# Side-chain swaps in a minibinder against an acetyltransferase domain protein

Our target is a GCN5-related N-acetyltransferase 5-like domain-containing protein from Bacillota.

Target sequence: MLISYLFDNLKVEKIILDTNINNTRAQHVYEKLGFKKIATRINSFKNQLGVFQSSIDYELINNDFLI

Starting binder: SIEDLDLSPEDREAVRRALDWLTRVAEELDRRGVEVDESAVTVLMGYLNQALEAGEFPDDEETLEAMVEEAIRRVRAVRAQ

The predicted pose of the binder on its target:
């Protein structure tokens, strides 16, 4: 599993990622994997059509991942 | 394990495929001597995010090689700054 490989084999200390507020599948998955929402960035970037998008930042620290 | 997560069977399978695929990418980076640091992890998580959004995971070796090469390029660009 990627997360356990990163933490246990490669000794990564934390994992940070972001996802679009509209990517609800990814949000659900990250929260079930133990990631913590750390920020919401409203209208922070534009897509290819020039439409503003919002994102959510997640973090998982090595001692906090799902056991 | 993934099996212990409270996810629908469809979401659980999607997560498994994505994580297994990206583990192969991470292993190949390590085997090539590319340090899997914070920047490389960010690239890998970006691929996971895209896969979860699309519900689609690559399964051919040409796509694996392309992802590894792109990850190497991004890591090297960050380190050069």
């Amino acid at each position: 599993m990627l997360i356990s490989y990163l933490f246990d084999n490669l000794k990564v200390e934390k994992i940070i990622l972001d996802t679009n507020i509209n990517n609800t599948r990814a949000q659900h998955v990250y929260e079930k994997l133990g990631f913590k929402k750390i920020a919401t960035r409203i209208n922070s970037f534009k897509n290819q059509l020039g439409v503003f998008q919002s994102s959510i930042d997640y973090e998982l620290i090595n001692n906090d991942f799902l056991i | 394990s993934i099996e212990d997560l409270d996810l629908s069977p469809e979401d659980r399978e999607a997560v498994r495929r994505a994580l297994d695929w990206l583990t192969r990418v991470a292993e190949e980076l390590d085997r090539r001597g590319v340090e899997v640091d914070e920047s490389a992890v960010t690239v890998l998580m970006g691929y996971l995010n895209q896969a979860l959004e699309a519900g689609e995971f690559p399964d051919d070796e040409e796509t694996l090689e392309a992802m590894v090469e792109e990850a190497i390029r991004r890591v090297r660009a960050v380190r050069a700054q």

Every structure and binding effect here is computed, not measured.

## Leucine 44 to alanine, leucine 52 to glycine

With these two swaps in the binder, our first candidate is a far poorer predicted binder than the starting design, our incumbent. Leu44 only grazes target Leu6, but Leu52, in the second helix, rests against target Ala26, Val29 and Tyr30. Afterwards, no reliable pose emerges. Glycine plausibly empties that hydrophobic site and loosens the helix.

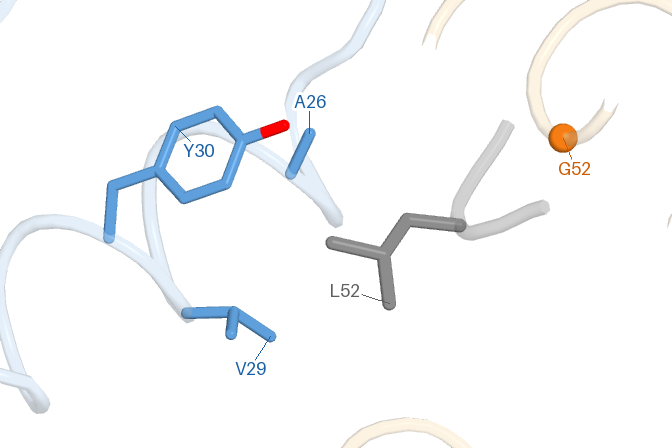
Leucine 52 to glycine beside target Ala26, Val29 and Tyr30, with the old side chain gray, the new orange and target residues blue. Here and below, any dashes link polar atoms that lie close in one sampled model; the text counts only contacts that most of the models share.

## Glutamate 10 to tryptophan, leucine 52 to tyrosine

This pair is expected to hurt badly. Again the model cannot place the binder with confidence. Glu10 has no lasting target contact to lose, so we suspect that tyrosine is too bulky for Leu52's site.

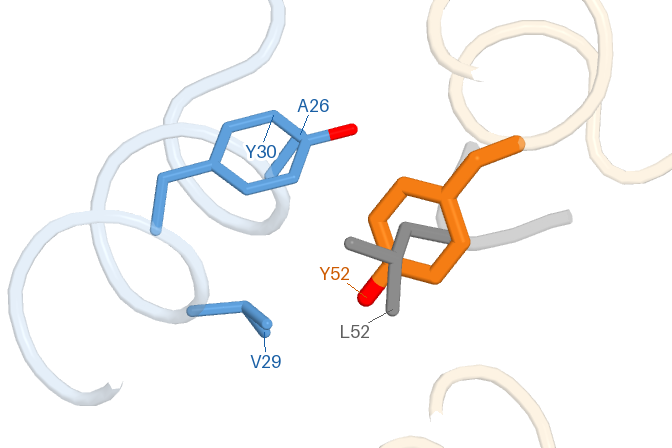
Leucine 52 to tyrosine near target Ala26, Val29 and Tyr30.

## Glutamate 38 to arginine, glycine 55 to proline

Predicted binding is essentially unchanged, and we keep the incumbent. Glu38 brushes target Lys14, while arginine finds no steady partner. Loop position 55 skims target Arg25 before and after. Both positions look peripheral.

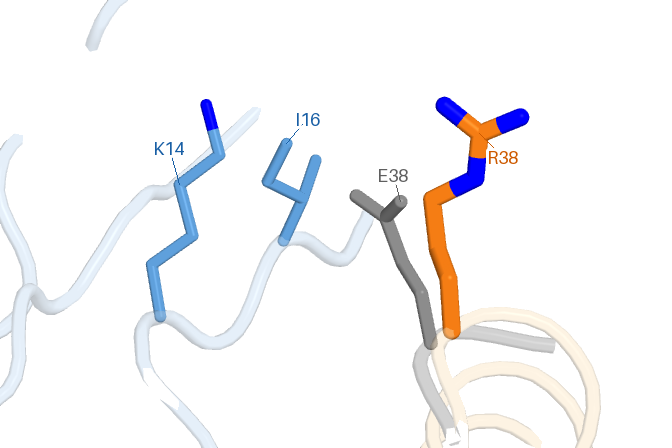
Glutamate 38 to arginine near target Lys14 and Ile16.

## Valine 41 to isoleucine, glutamate 53 to leucine

The modelled interaction gets stronger, and this candidate becomes the incumbent. In the second helix, Ile41 keeps valine's contacts with target Leu6 and Val12 but gives up Ile15. Leu53 lies against target Asn23, as glutamate did. Nearby, binder Asn49 gains a hydrogen bond to the backbone of target Asp18. Extra nonpolar surface may help, though we cannot credit either swap alone.

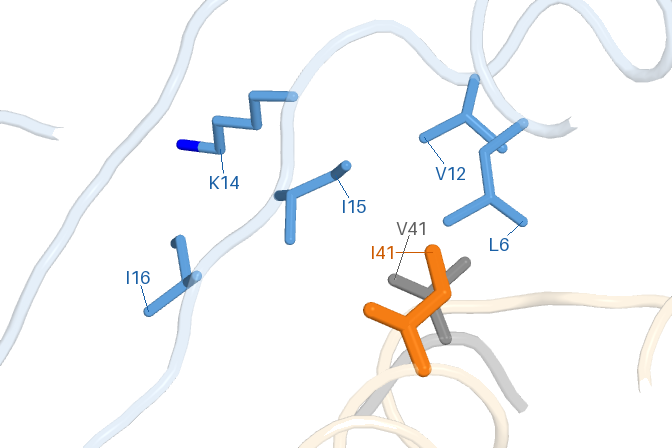
Valine 41 to isoleucine among target Leu6, Val12 and Ile15.

## Threonine 23 to tyrosine, leucine 52 to tryptophan

By the score, this candidate is far inferior. Thr23, in the first helix, touches target Met1 and Tyr5 and hydrogen-bonds to the backbone of target Leu2. With large rings replacing both it and Leu52, there is no dependable pose. Either ring could crowd the interface.

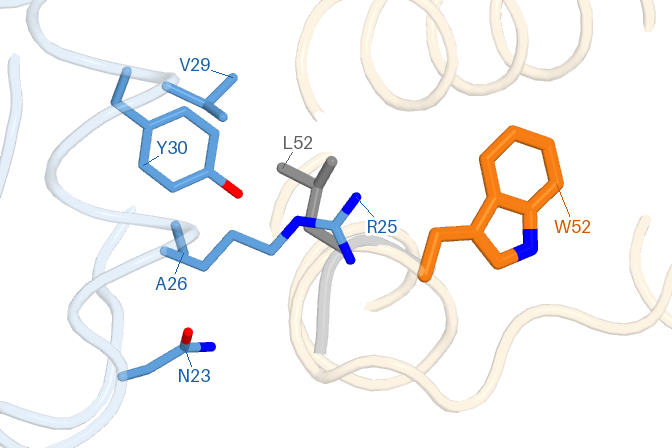
Leucine 52 to tryptophan near target Arg25, Ala26, Val29 and Tyr30.

## Aspartate 20 to histidine, alanine 26 to valine

Here the modelled interaction weakens sharply. In the first helix, His20 drops aspartate's faint contact with target Met1, while Val26 reaches target Leu6 as well as Tyr5. But binder Ile2, Leu19 and Thr23 all lose their packing against Met1. Perhaps the branched valine wedges the surfaces apart.

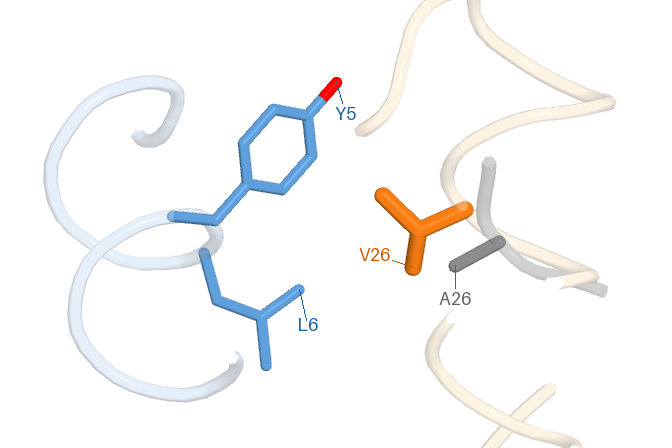
Alanine 26 to valine beside target Tyr5 and Leu6.

## Asparagine 49 to methionine, glycine 55 to methionine

We get a much poorer predicted binder. Asn49, in the second helix, hydrogen-bonds to target Thr19, Tyr30 and the Asp18 backbone. Methionine cannot replace those bonds and merely leans on Tyr30. Met55 has no steady contact, and the binder shifts. Losing the polar network is the likelier cause.

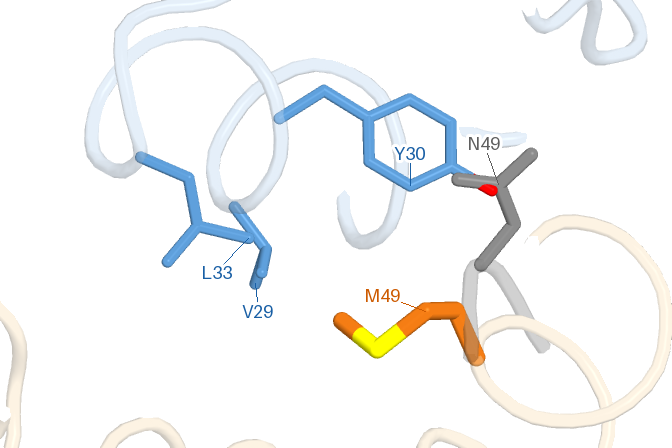
Asparagine 49 to methionine near target Val29, Tyr30 and Leu33.

## Asparagine 49 to glycine, leucine 52 to serine

These swaps are expected to do serious harm. No trustworthy pose remains. Glycine removes the hydrogen-bonding side chain, and one helical turn away, small, polar serine replaces the leucine covering target Val29. Both losses probably matter.

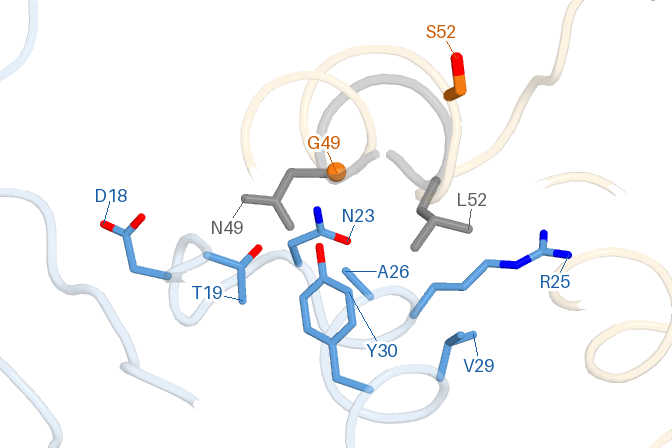
Asparagine 49 to glycine and leucine 52 to serine, facing target Thr19, Asn23, Val29 and Tyr30.

## Aspartate 30 to glutamine, asparagine 49 to aspartate

This candidate is superior by the score and takes over as incumbent. Asp49 keeps the hydrogen bonds to target Thr19 and Tyr30, loses the one to Asp18, and adds a side-chain bond to target Asn23. A carboxylate of asparagine's size should suit these hydroxyl and amide donors. Gln30, like aspartate, only grazes target Tyr5 and Leu10, though it may still contribute.

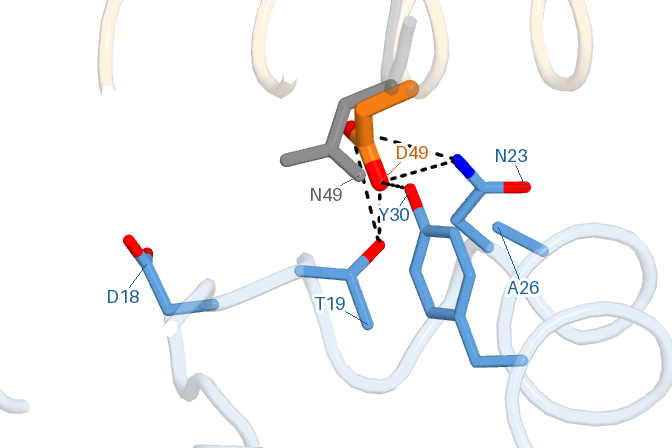
Asparagine 49 to aspartate among target Asp18, Thr19, Asn23 and Tyr30.

## Leucine 7 to threonine, leucine 22 to lysine

Predicted binding falls steeply. Leu7, in the opening loop, lies against target Val29 and Lys32, and threonine holds neither. Lys22 still meets target Leu2, but brings a charge to a hydrophobic contact. The binder moves, and its loop loses other contacts too. Either swap could be responsible.

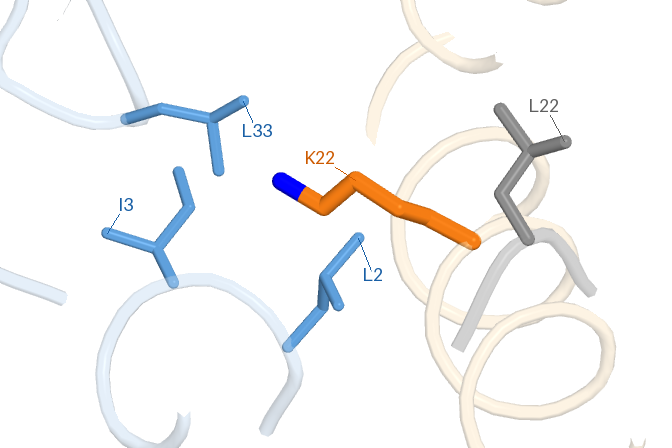
Leucine 22 to lysine near target Leu2, Ile3 and Leu33.

## Leucine 5 to phenylalanine, methionine 45 to glutamine

The result is far inferior by the score. Phe5 gives up leucine's packing on target Leu33 and just brushes Lys32. Met45 covers target Ile15 and Leu17 on the strands; glutamine keeps Leu17 and hydrogen-bonds to target Tyr30 and the Asp18 backbone. Those new bonds apparently cannot repay the lost hydrophobic packing here and in the loop.

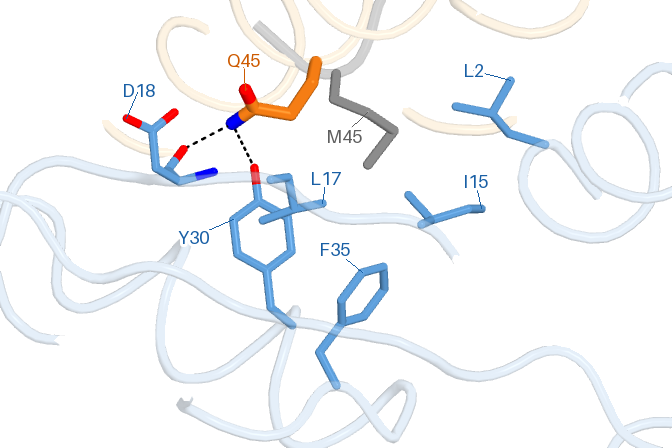
Methionine 45 to glutamine among target Ile15, Leu17, Asp18 and Tyr30.

## Leucine 19 to isoleucine, leucine 52 to phenylalanine

Together, these are expected to hurt a great deal. Ile19 retains packing on target Leu2 but loses the backbone hydrogen bond there, along with target Met1. Phe52 still touches target Ala26, Val29 and Tyr30, but releases Arg25. Both swaps stay hydrophobic, so shape seems to matter.

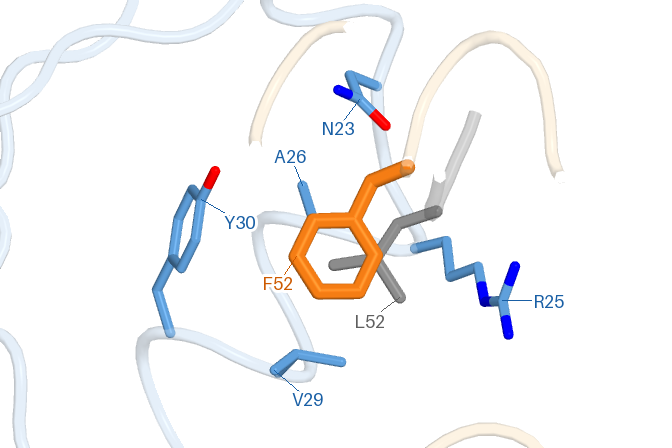
Leucine 52 to phenylalanine beside target Arg25, Ala26, Val29 and Tyr30.

## Glutamate 27 to glutamine, valine 36 to isoleucine

This candidate is a better predicted binder, so we carry both swaps forward. Gln27 stays against target Tyr5, and Ile36, in the loop between helices, stays against target Leu10. Binder Gln30 now hydrogen-bonds to Tyr5, although Ala26 loses its contact there. That bond, the removed charge or the larger side chain might explain the gain.

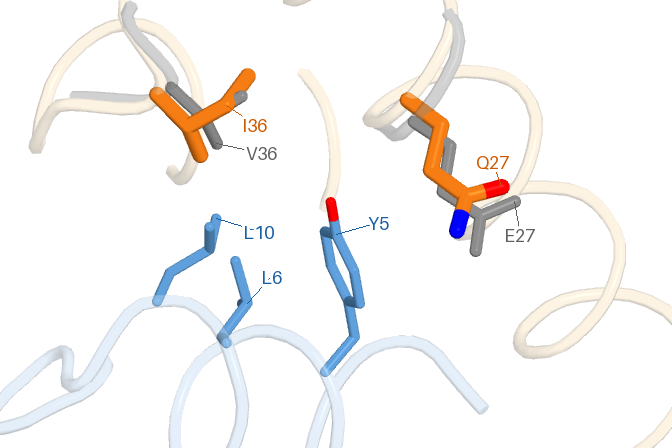
Valine 36 to isoleucine and glutamate 27 to glutamine, near target Tyr5, Leu6 and Leu10.

## Threonine 23 to serine, glutamate 62 to alanine

The score hardly moves, and the incumbent stays. Ser23 touches target Met1 but loses threonine's packing on target Tyr5 and its hydrogen bonds to the Met1 and Leu2 backbone. Position 62, in the third helix, has no steady contact either way. New packing elsewhere, such as binder Val15 on target Leu33, may compensate.

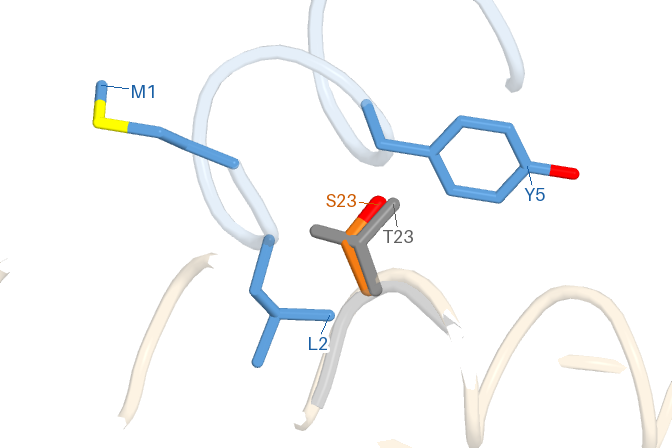
Threonine 23 to serine beside target Met1, Leu2 and Tyr5.

## Aspartate 4 to alanine, threonine 23 to serine

Now the modelled interaction gets weaker. Ser23 loses the same bonds, this time with no new packing elsewhere, and loop position 4 has no lasting target contact before or after. Serine's cost may depend on context, or Asp4 may matter indirectly; the contacts cannot settle it.

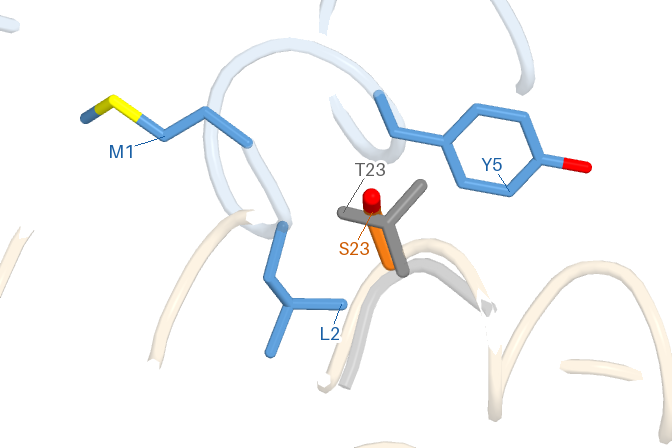
Threonine 23 to serine with target Met1, Leu2 and Tyr5.

## Aspartate 6 to histidine, aspartate 49 to glutamate

This is a far poorer predicted binder. His6 abandons aspartate's salt bridge to target Lys32. Glu49 keeps a hydrogen bond to target Asn23 but loses those to Thr19 and Tyr30. Its charge is unchanged, so the extra methylene probably overshoots these partners.

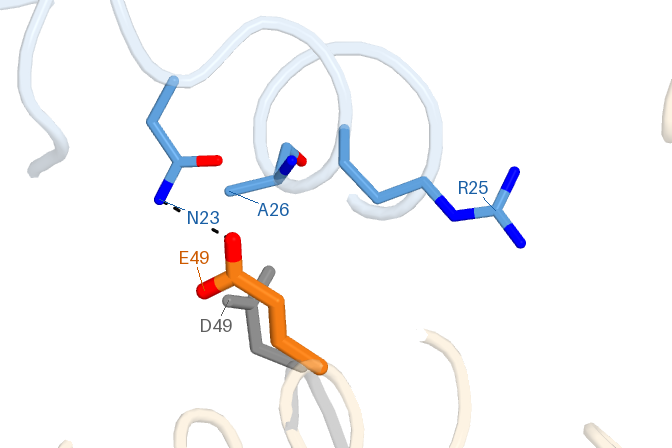
Aspartate 49 to glutamate near target Asn23, Arg25 and Ala26.

## Alanine 14 to tryptophan, leucine 48 to phenylalanine

By the score it is roughly a tie, and we adopt neither swap. Trp14, like alanine, barely reaches target Arg25. Phe48 extends leucine's contact with target Tyr30 to Val29 and Leu33. Meanwhile, binder Asp11 loses its salt bridge to Arg25, so gains and losses may cancel.

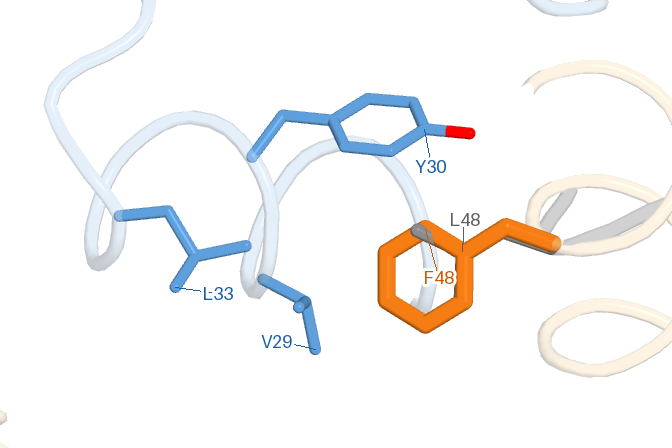
Leucine 48 to phenylalanine against target Val29, Tyr30 and Leu33.

## Threonine 23 to valine, isoleucine 41 to phenylalanine

These swaps are expected to hurt. Val23 touches target Leu2 but lacks the hydroxyl for threonine's hydrogen bonds. Phe41 keeps target Leu6 and trades Val12 for Leu10 and Ile15. The binder shifts and its opening loop loses contacts, perhaps because the ring needs more room.

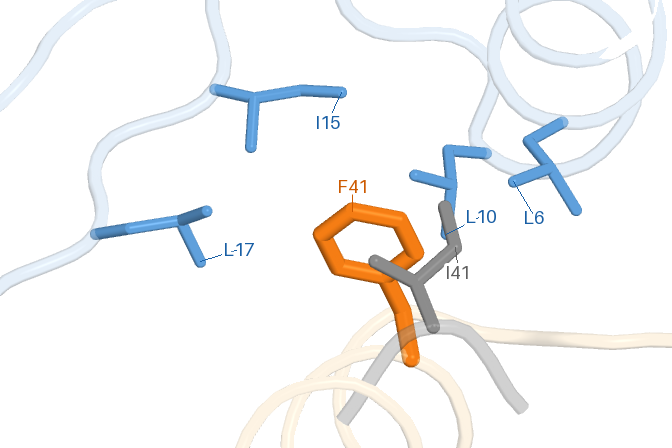
Isoleucine 41 to phenylalanine among target Leu6, Leu10, Ile15 and Leu17.

## What this target wants

Our best design carries Gln27, Gln30, Ile36, Ile41, Asp49 and Leu53. It is a far better predicted binder than the start, with a confidently modelled interface.

Final binder: SIEDLDLSPEDREAVRRALDWLTRVAQELQRRGVEIDESAITVLMGYLDQALLAGEFPDDEETLEAMVEEAIRRVRAVRAQ

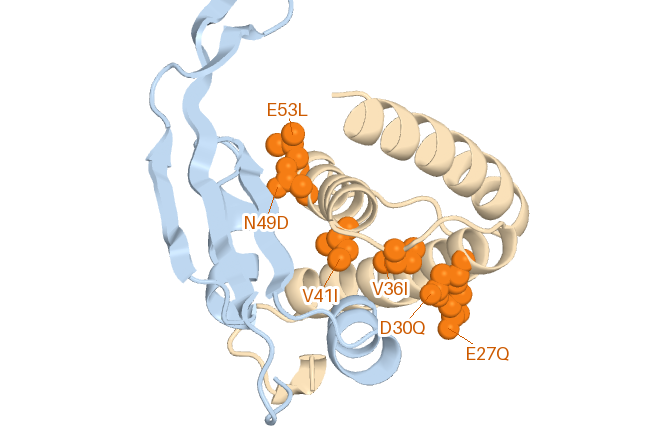
The final complex, with the target pale blue, the binder pale orange and the changed side chains as orange spheres.

Because the swaps come in pairs, our lessons about single positions are inferences. On the binder's second helix, the predictions favor leucine at 52, against target Ala26 and Val29, and a short hydrogen-bonding side chain at 49, preferably aspartate, facing target Thr19, Asn23 and Tyr30. They favor flexible or aliphatic hydrophobes nearby: Ile41 on target Leu6 and Val12, Met45 on the strands, and Leu53 at target Asn23. Position 48 appears to tolerate a ring.

Around target Met1, Leu2, Tyr5 and Leu10, the predictions favor the binder's Leu19 and Leu22, the hydroxyl of Thr23, a small residue at 26, glutamines at 27 and 30, and Ile36. In the opening loop, they favor Leu5 and Leu7 for packing, and Asp6 opposite target Lys32.

What they disfavor is shrinking Leu52 or making it aromatic, lengthening or removing the polar side chain at 49, and putting polar groups in place of the hydrophobic contacts at 7, 22 and 45.